The binder covered a mixed surface on methylated-DNA--protein-cysteine methyltransferase, a DNA repair protein, here from the Terrabacteria group. The site took in a loop rich in lysine and arginine, helices presenting phenylalanine, alanine and polar side chains, and another loop carrying an exposed tyrosine.

Target sequence: MKELGYYDSPLGRITIASENGSITGLWFDGQKYDRAGLQEYREYDSDVILETEKWLDVYFSGNDPGKIPPVSFEGTAFQKDVWKMLCAIPYGSLMTYGEIAEKLGRKKAAQAVGNAVGHNPVSILIPCHRVIGSDGSLTGYAGGTERKRELLALEKSTKMCNV

The starting design was a helical minibinder of 76 residues that met this surface with its second and third helices.

Starting sequence: SMSLEEEVARLVNEPNDDFESILRGIAELDALDRKVRASDLSEETKEDLLDEIYGKLDELLDAEDEIQRAERRRRQ

Modelled complex:
Amino acid sequence: MKELGYYDSPLGRITIASENGSITGLWFDGQKYDRAGLQEYREYDSDVILETEKWLDVYFSGNDPGKIPPVSFEGTAFQKDVWKMLCAIPYGSLMTYGEIAEKLGRKKAAQAVGNAVGHNPVSILIPCHRVIGSDGSLTGYAGGTERKRELLALEKSTKMCNV
Amino acid sequence: SMSLEEEVARLVNEPNDDFESILRGIAELDALDRKVRASDLSEETKEDLLDEIYGKLDELLDAEDEIQRAERRRRQ
């Protein structure tokens, strides 16, 4: 039985799911794949949901919250490889779909990477908004181009990113 | 015994026109991904086969999600 909680963000209401002490979902209301795979749940602010809400408070204040709360996700082996790679993109940094594909040893897989990125079940904590097209385009974010732009603007505070 | 190239072609060309076959296709392609990666095929051949696998997986994953979203709407 998953636990479900809600968080009011500047970019819209967020639904947070947890199970067994880990976050299993994080979705903006009405995003593509909203609540994908969610079946049985109860509304209950688990300890990890409360931890995540505090993490989000820091994040939406324009600061790097640091280490994400525990996350657990299901998917194909390729999806999980992509999502783990996303977790390594630092706050305020970007990667292209092609760069992710290349780091996975899959130089022709940029489209498949894009589809896996779009299926990310835990928005923000798994930072799919930090992936862009090689031309700088912001397509492919399940939360929509406007939310992606806002998340990136939030992370682009005055602090300069070193290498 | 069927070669990995033949296995990939078979699964990629599967029509998968009901929910059960979509789920089965996802599971089979996921397993085939691991077999191709673990094989002694050249890196170029592995890359080509994995590209085909992921193209089909993308189609099936989107189809799965569409069916699940339709089911959720029906309950509302």

All structures here were modeled, and every verdict on binding is a prediction drawn from those models, not a measurement. Each trial mutated the best design so far, called the working design, and was compared with it.

## Trial 1: Asp65Gly

The bottom line on Asp65Gly was poorer predicted binding. Asp65, on the binder's third helix, had rested against the target's Tyr33, and with glycine the binder could not be placed reliably. Removing the side chain probably cost that support, and glycine may also have loosened the helix. Asp65 was retained.

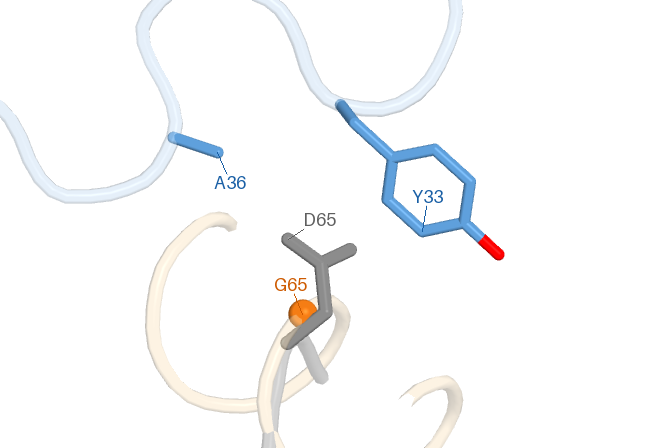
Asp65Gly, with the old side chain in gray, the new residue in orange and the target's Tyr33 and Ala36 in blue. In every panel, a dashed line is a polar contact in that particular model; the text follows the consensus of the predictions, so the two can differ.

## Trial 2: Arg37His

Arg37His seemed to diminish predicted affinity. From the binder's second helix, Arg37 had formed a salt bridge with the target's Asp81, despite lying near the target's positive Arg106. Histidine is shorter and mostly uncharged, so it probably could not sustain the bridge. No dependable binding arrangement emerged, and the mutation was dropped.

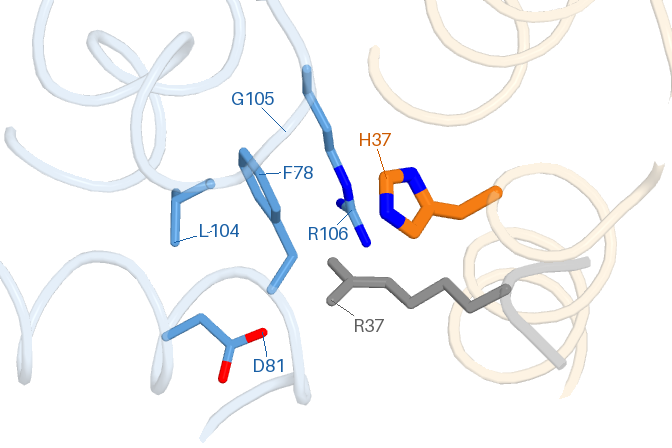
Arg37His beside the target's Phe78, Asp81 and Arg106.

## Trial 3: Tyr54Met

Tyr54Met likely disfavored complex formation, according to the prediction. Tyr54, on the third helix, had lain against the target's Phe78, Arg106 and Ala112 and hydrogen-bonded to that arginine. Methionine offers neither a flat ring nor a hydroxyl, which may explain why the variant's placement was uncertain. The tyrosine stayed.

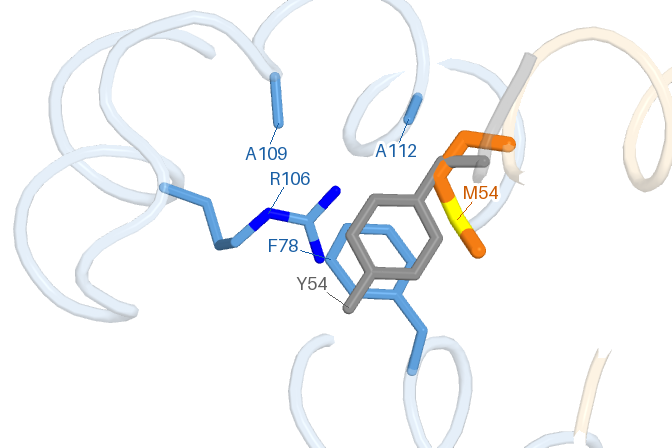
Tyr54Met among the target's Phe78, Arg106, Ala109 and Ala112.

## Trial 4: Leu50Val

For Leu50Val, the verdict was much poorer predicted binding. The binder's Leu50, a helical turn before Tyr54, had leaned on the target's Arg106, whereas the valine variant found no convincing fit. Valine has less reach, and its branching next to the backbone suits helices poorly; either could have contributed. The starting sequence remained the working design.

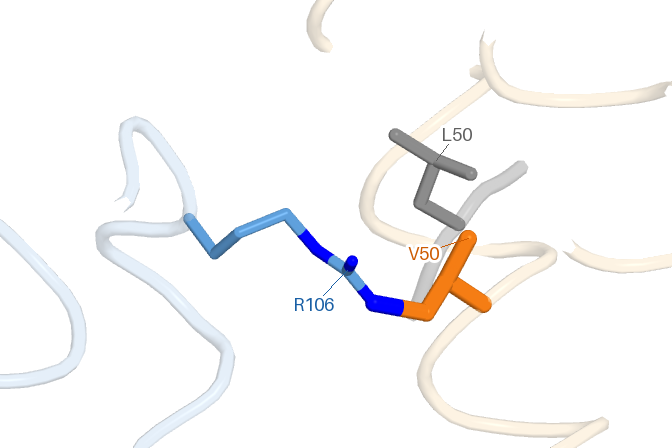
Leu50Val next to the target's Arg106.

## Trial 5: Asp62Tyr

Asp62Tyr appeared to diminish modeled affinity sharply. Asp62, on the third helix, had made hydrogen bonds to the target's Tyr33 and His119. A bulky ring was probably a poor substitute for a compact carboxylate between these partners, although the variant gave no trustworthy complex to inspect. It was set aside.

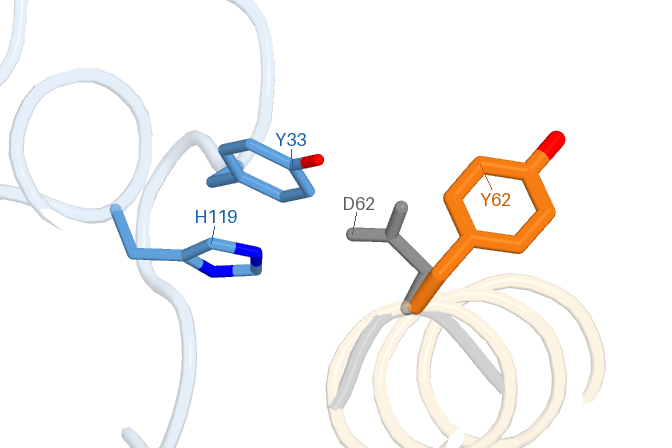
Asp62Tyr laid onto the earlier design's pose, with the target's Tyr33 and His119.

## Trial 6: Asp51Glu

Asp51Glu was predicted to favor complex formation strongly. Asp51, on the third helix, had made no consistent contact, but glutamate reached the target's Lys108 and lay against it. The extra methylene plausibly brought an acidic side chain into range of this basic loop, though no salt bridge from it was seen. The binder's Asp58 meanwhile lost its hydrogen bond to the target's Asn115. Glu51 entered the working design.

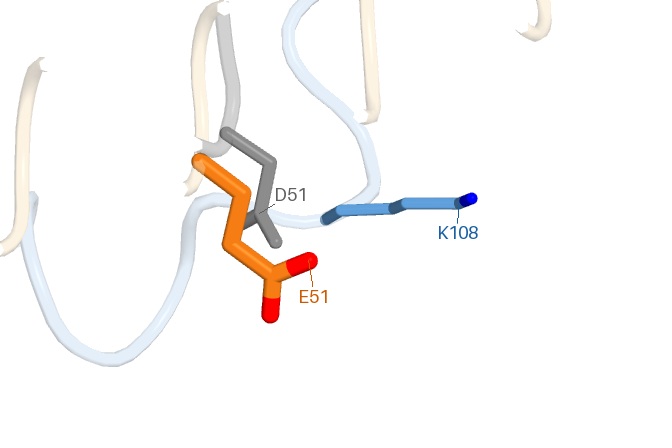
Asp51Glu beside the target's Lys108.

## Trial 7: Glu51Gln/Asp62Glu

The net result of Glu51Gln/Asp62Glu was far poorer computed binding. Gln51 still touched the target's Lys108, and both it and the binder's Glu47 gained hydrogen bonds to that lysine's backbone. Glu62 kept the bond to the target's Tyr33 but lost the one to His119. The missing charge at 51 or the extra length at 62 could have been responsible, but the trial did not separate them. Neither was kept.

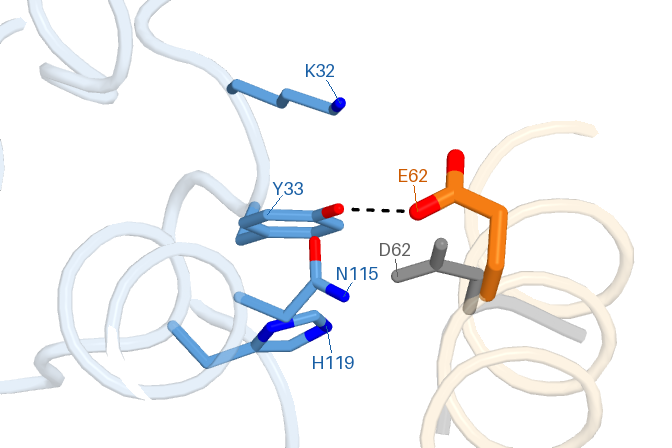
Asp62Glu with the target's Lys32, Tyr33, Asn115 and His119.

## Trial 8: Glu47Asp

Glu47Asp seemed to leave predicted affinity intact. Early in the third helix, the shorter acid maintained contact with the target's Lys108 and formed a salt bridge with its Arg106. The binder's Glu43 also paired with that arginine, and its Arg37 no longer lay close to it. These attractive-looking changes brought no clear gain, so Glu47 stayed.

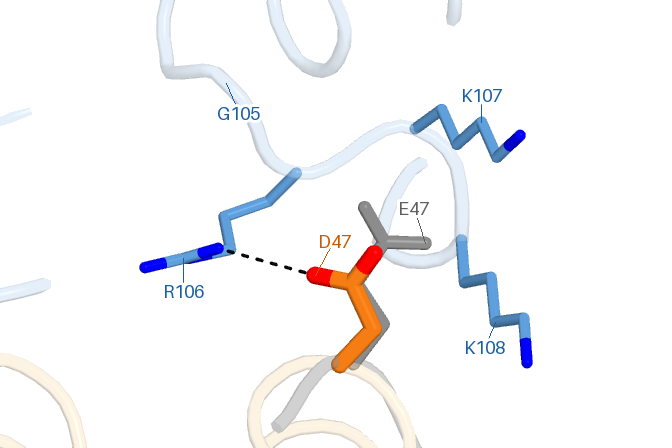
Glu47Asp by the target loop from Gly105 to Lys108.

## Trial 9: Thr45Arg/Arg69Met

Thr45Arg/Arg69Met likely favored complex formation, as modeled. Binder position 45, near the start of the third helix, had no lasting contact before or after. Farther along, Met69 settled against the target's Tyr33, where Arg69 had found no stable partner. Methionine's flexible, nonpolar side chain suits an aromatic ring, which offers a possible explanation, but neither mutation was tested alone. Both were carried forward.

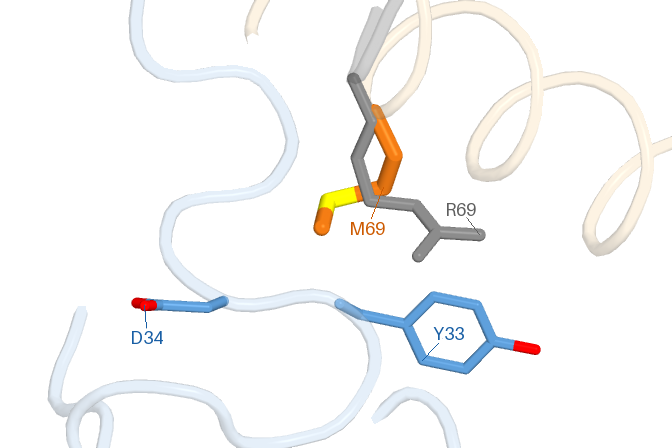
Arg69Met near the target's Tyr33 and Asp34.

## Trial 10: Glu5Pro

The bottom line on Glu5Pro was essentially unaffected predicted binding. Neither residue engaged the target from this spot on the first helix. Proline usually disrupts helices but is often tolerated near their beginning, as it may have been here. The mutation was not adopted.

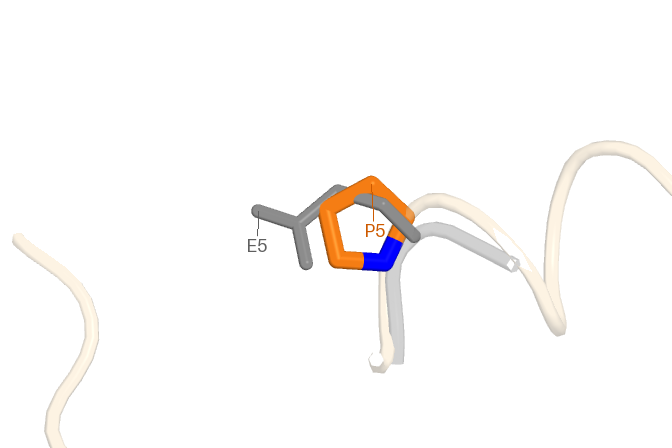
Glu5Pro, with no target residue close enough to be drawn.

## Trial 11: Gln68Glu

Gln68Glu appeared to preserve computed affinity. Late in the third helix, both the amide and the acid hydrogen-bonded to the backbone of the target's Gly37. The two have nearly the same shape, suggesting that charge mattered little at this position. The working design kept Gln68.

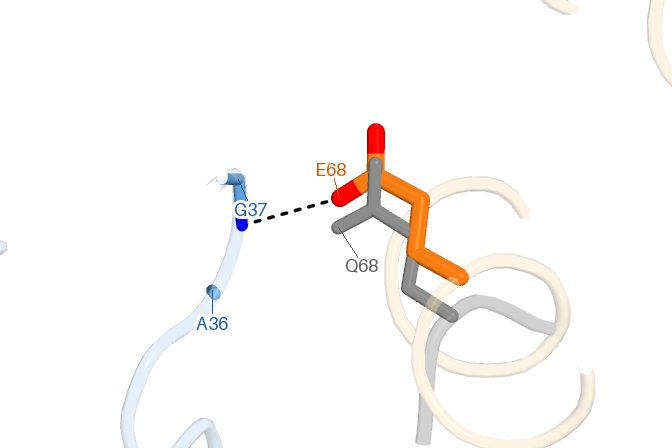
Gln68Glu beside the target's Ala36 and Gly37.

## Trial 12: Asp33Glu/Asp65Asn

Asp33Glu/Asp65Asn was expected to leave complex formation about the same. On the second helix, Asp33 had only grazed the target's Ala77 and Phe78, while Glu33 formed a salt bridge with its Arg106. Asn65 preserved the contact with the target's Tyr33 and the hydrogen bond to His119 that Asp65 made in this design, and also packed against the histidine.

Around the target's Arg106, the binder's Arg37 gained contact and Tyr54 a hydrogen bond, while Leu50 lost contact and Glu47 traded its salt bridge for packing against the target's Lys108. Arg37 also lost its bridge to the target's Asp81. Gains and losses may have canceled, and neither mutation was retained.

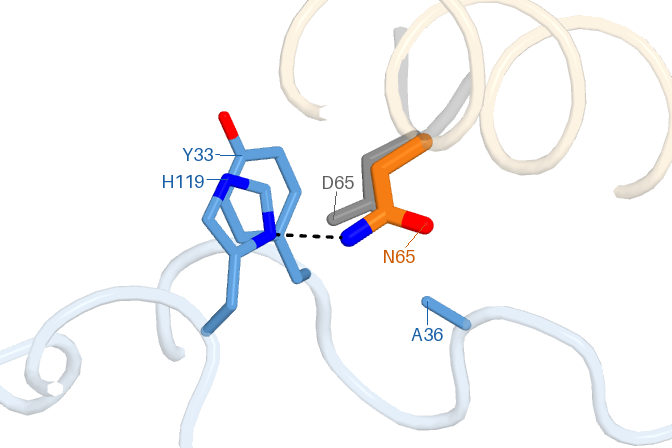
Asp65Asn with the target's Tyr33, Ala36 and His119.

## Trial 13: Asp33Ser

For Asp33Ser, the outcome was much poorer predicted binding. The variant had no well-defined position on the target, a loss that the binder aspartate's faint contacts did not explain. Since glutamate had been tolerated in the preceding pair, negative charge here may have helped offset the binder's Arg37 and the target's Arg106. Asp33 stayed.

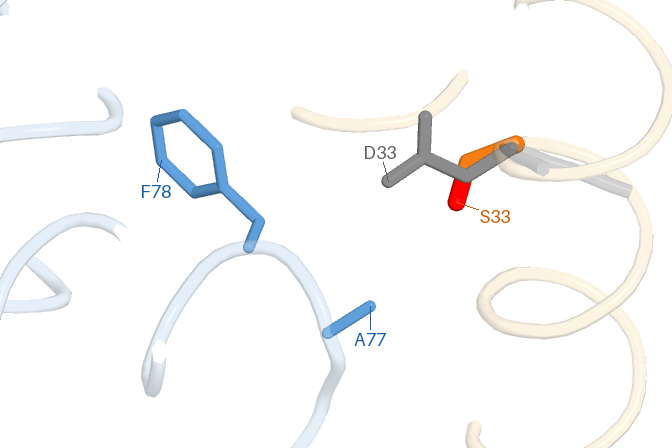
Asp33Ser near the target's Ala77 and Phe78.

## Trial 14: Asp65Gly

Asp65Gly, tried on the current working design, seemed to enhance predicted affinity. Asp65 had contacted the target's Tyr33 and hydrogen-bonded to His119, whereas glycine merely brushed the tyrosine, so the contacts alone did not explain the gain.

The same mutation had been unfavorable in the first trial, but the binder had since acquired Glu51, Arg45 and Met69. Perhaps Met69 now held the target's Tyr33, making it no longer worthwhile to strip water from a neighboring aspartate. A mutation's effect can reverse with its surroundings. Gly65 joined the working design.

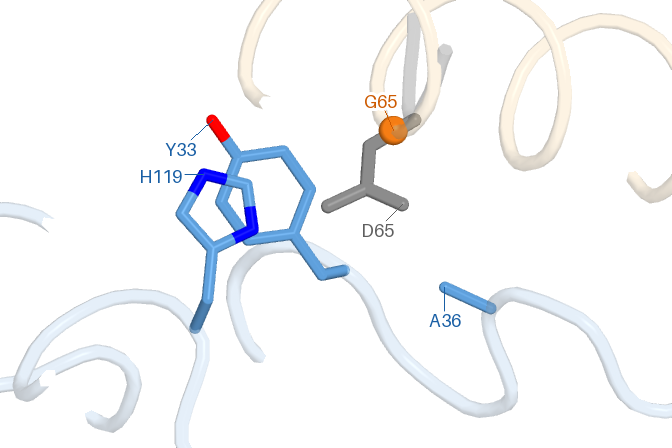
Asp65Gly with the target's Tyr33, Ala36 and His119.

## Trial 15: Arg72Lys

Arg72Lys likely left modeled complex formation unaffected. Near the end of the third helix, Arg72 had engaged the target's Asp34 through packing, a salt bridge and a backbone hydrogen bond. Lysine gave these up but stayed against the target's similarly charged Arg35. The binder's Asp62 also lost its bond to the target's Tyr33. New packing of the binder's Gln68 and Met69 against the target's Gly37 and Ala36, respectively, may have compensated. Arg72 remained.

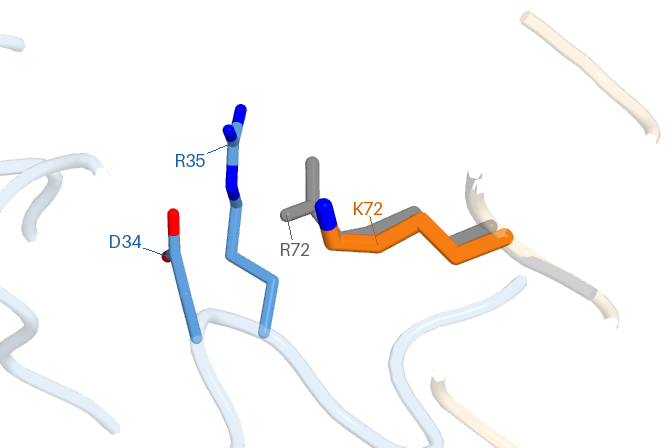
Arg72Lys beside the target's Asp34 and Arg35.

## Trial 16: Asp58Leu

The verdict on Asp58Leu was poorer computed binding. Midway along the third helix, Asp58 had rested on the target's Asn115. Leucine kept that contact, added a backbone hydrogen bond to it and reached the target's Gln111, but the binder's Leu61 lost touch with the target's Thr76. A larger nonpolar group may have fitted poorly among these amides and shifted the helix. It was not kept.

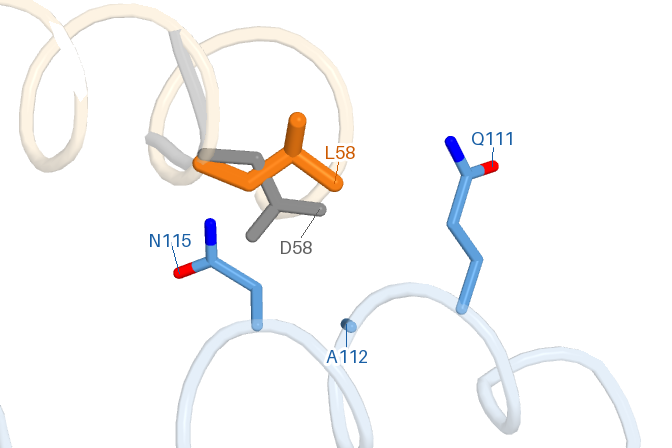
Asp58Leu among the target's Gln111, Ala112 and Asn115.

## Trial 17: Glu66Lys

Glu66Lys seemed to leave modeled affinity much as it was. Glu66, on the third helix, had only skimmed the target's Lys32 and Tyr33, and lysine skimmed just the tyrosine. The binder's Leu61 lost contact with the target's His119 at no evident cost. Position 66 was probably too peripheral for charge reversal to matter, and glutamate stayed.

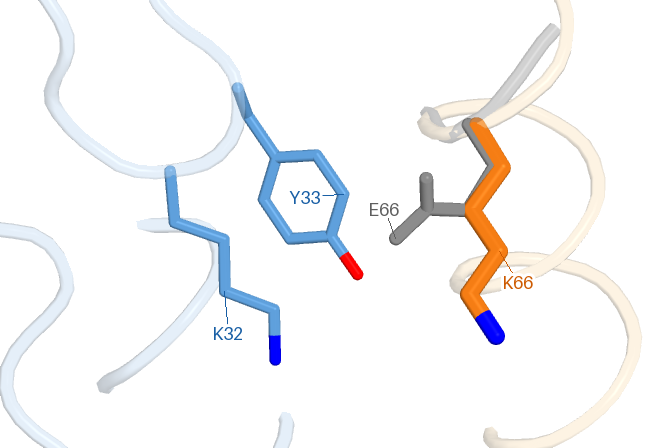
Glu66Lys near the target's Lys32 and Tyr33.

## Trial 18: Asp58Ala

Asp58Ala was predicted to leave complex formation largely unaffected. Alanine still touched the target's Asn115, so the carboxylate appeared dispensable. This suggested that leucine's earlier penalty came from its bulk more than from the loss of charge. The working design was unchanged.

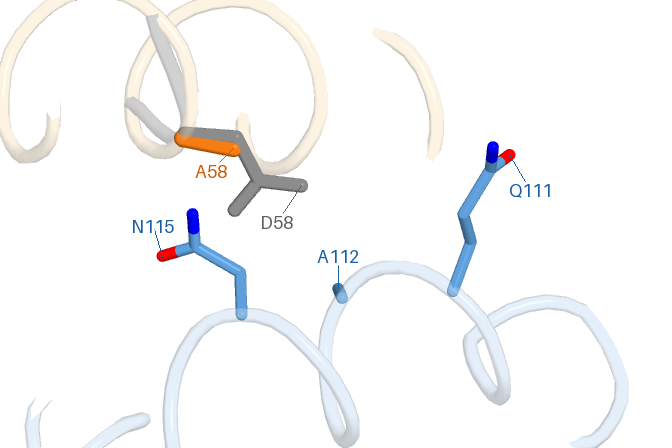
Asp58Ala with the target's Gln111, Ala112 and Asn115.

## The final design and what the target wants

The best design came from trial 14 and carried Thr45Arg/Asp51Glu/Asp65Gly/Arg69Met. It was predicted to bind far better than the start, with a confidently modeled interface.

Final sequence: SMSLEEEVARLVNEPNDDFESILRGIAELDALDRKVRASDLSEERKEDLLEEIYGKLDELLDAEGEIQMAERRRRQ

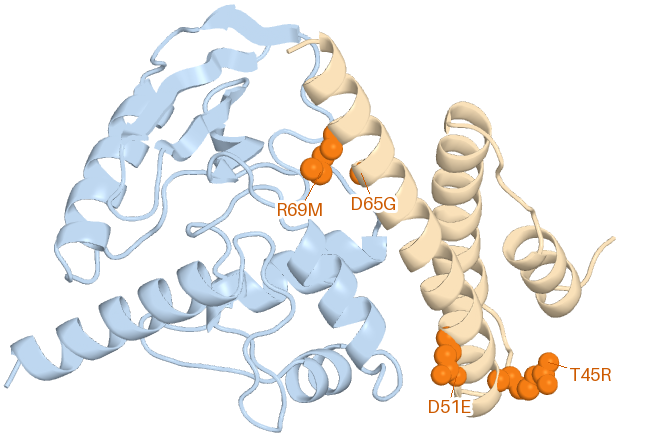
The whole final complex, with the target in pale blue, the binder in pale orange and the side chains that differ from the start as orange spheres.

Around the target's basic loop, the predictions favored acids with enough reach, supported by nonpolar packing. The binder's Glu51, the largest gain, lay against the target's Lys108, which also formed a salt bridge with the binder's Asp48. Leucine at 50 and tyrosine at 54 were preferred against the target's Arg106, Phe78 and Ala112. On the second helix, the models favored an acid at 33 and an arginine at 37 to pair with the target's Asp81.

Near the target's Tyr33 and His119, the predictions favored a short hydrogen-bonding aspartate at binder position 62. Met69, introduced together with Arg45, covered the tyrosine, and glycine at 65 helped only in the later background. Glutamine or glutamate served at 68, and arginine or lysine at 72.

The predictions argued against bulky replacements at binder positions 58 and 62, and against serine at 33, histidine at 37, valine at 50 and methionine at 54. Added contacts alone were a poor guide, since several variants gained hydrogen bonds or salt bridges with no improvement in predicted binding.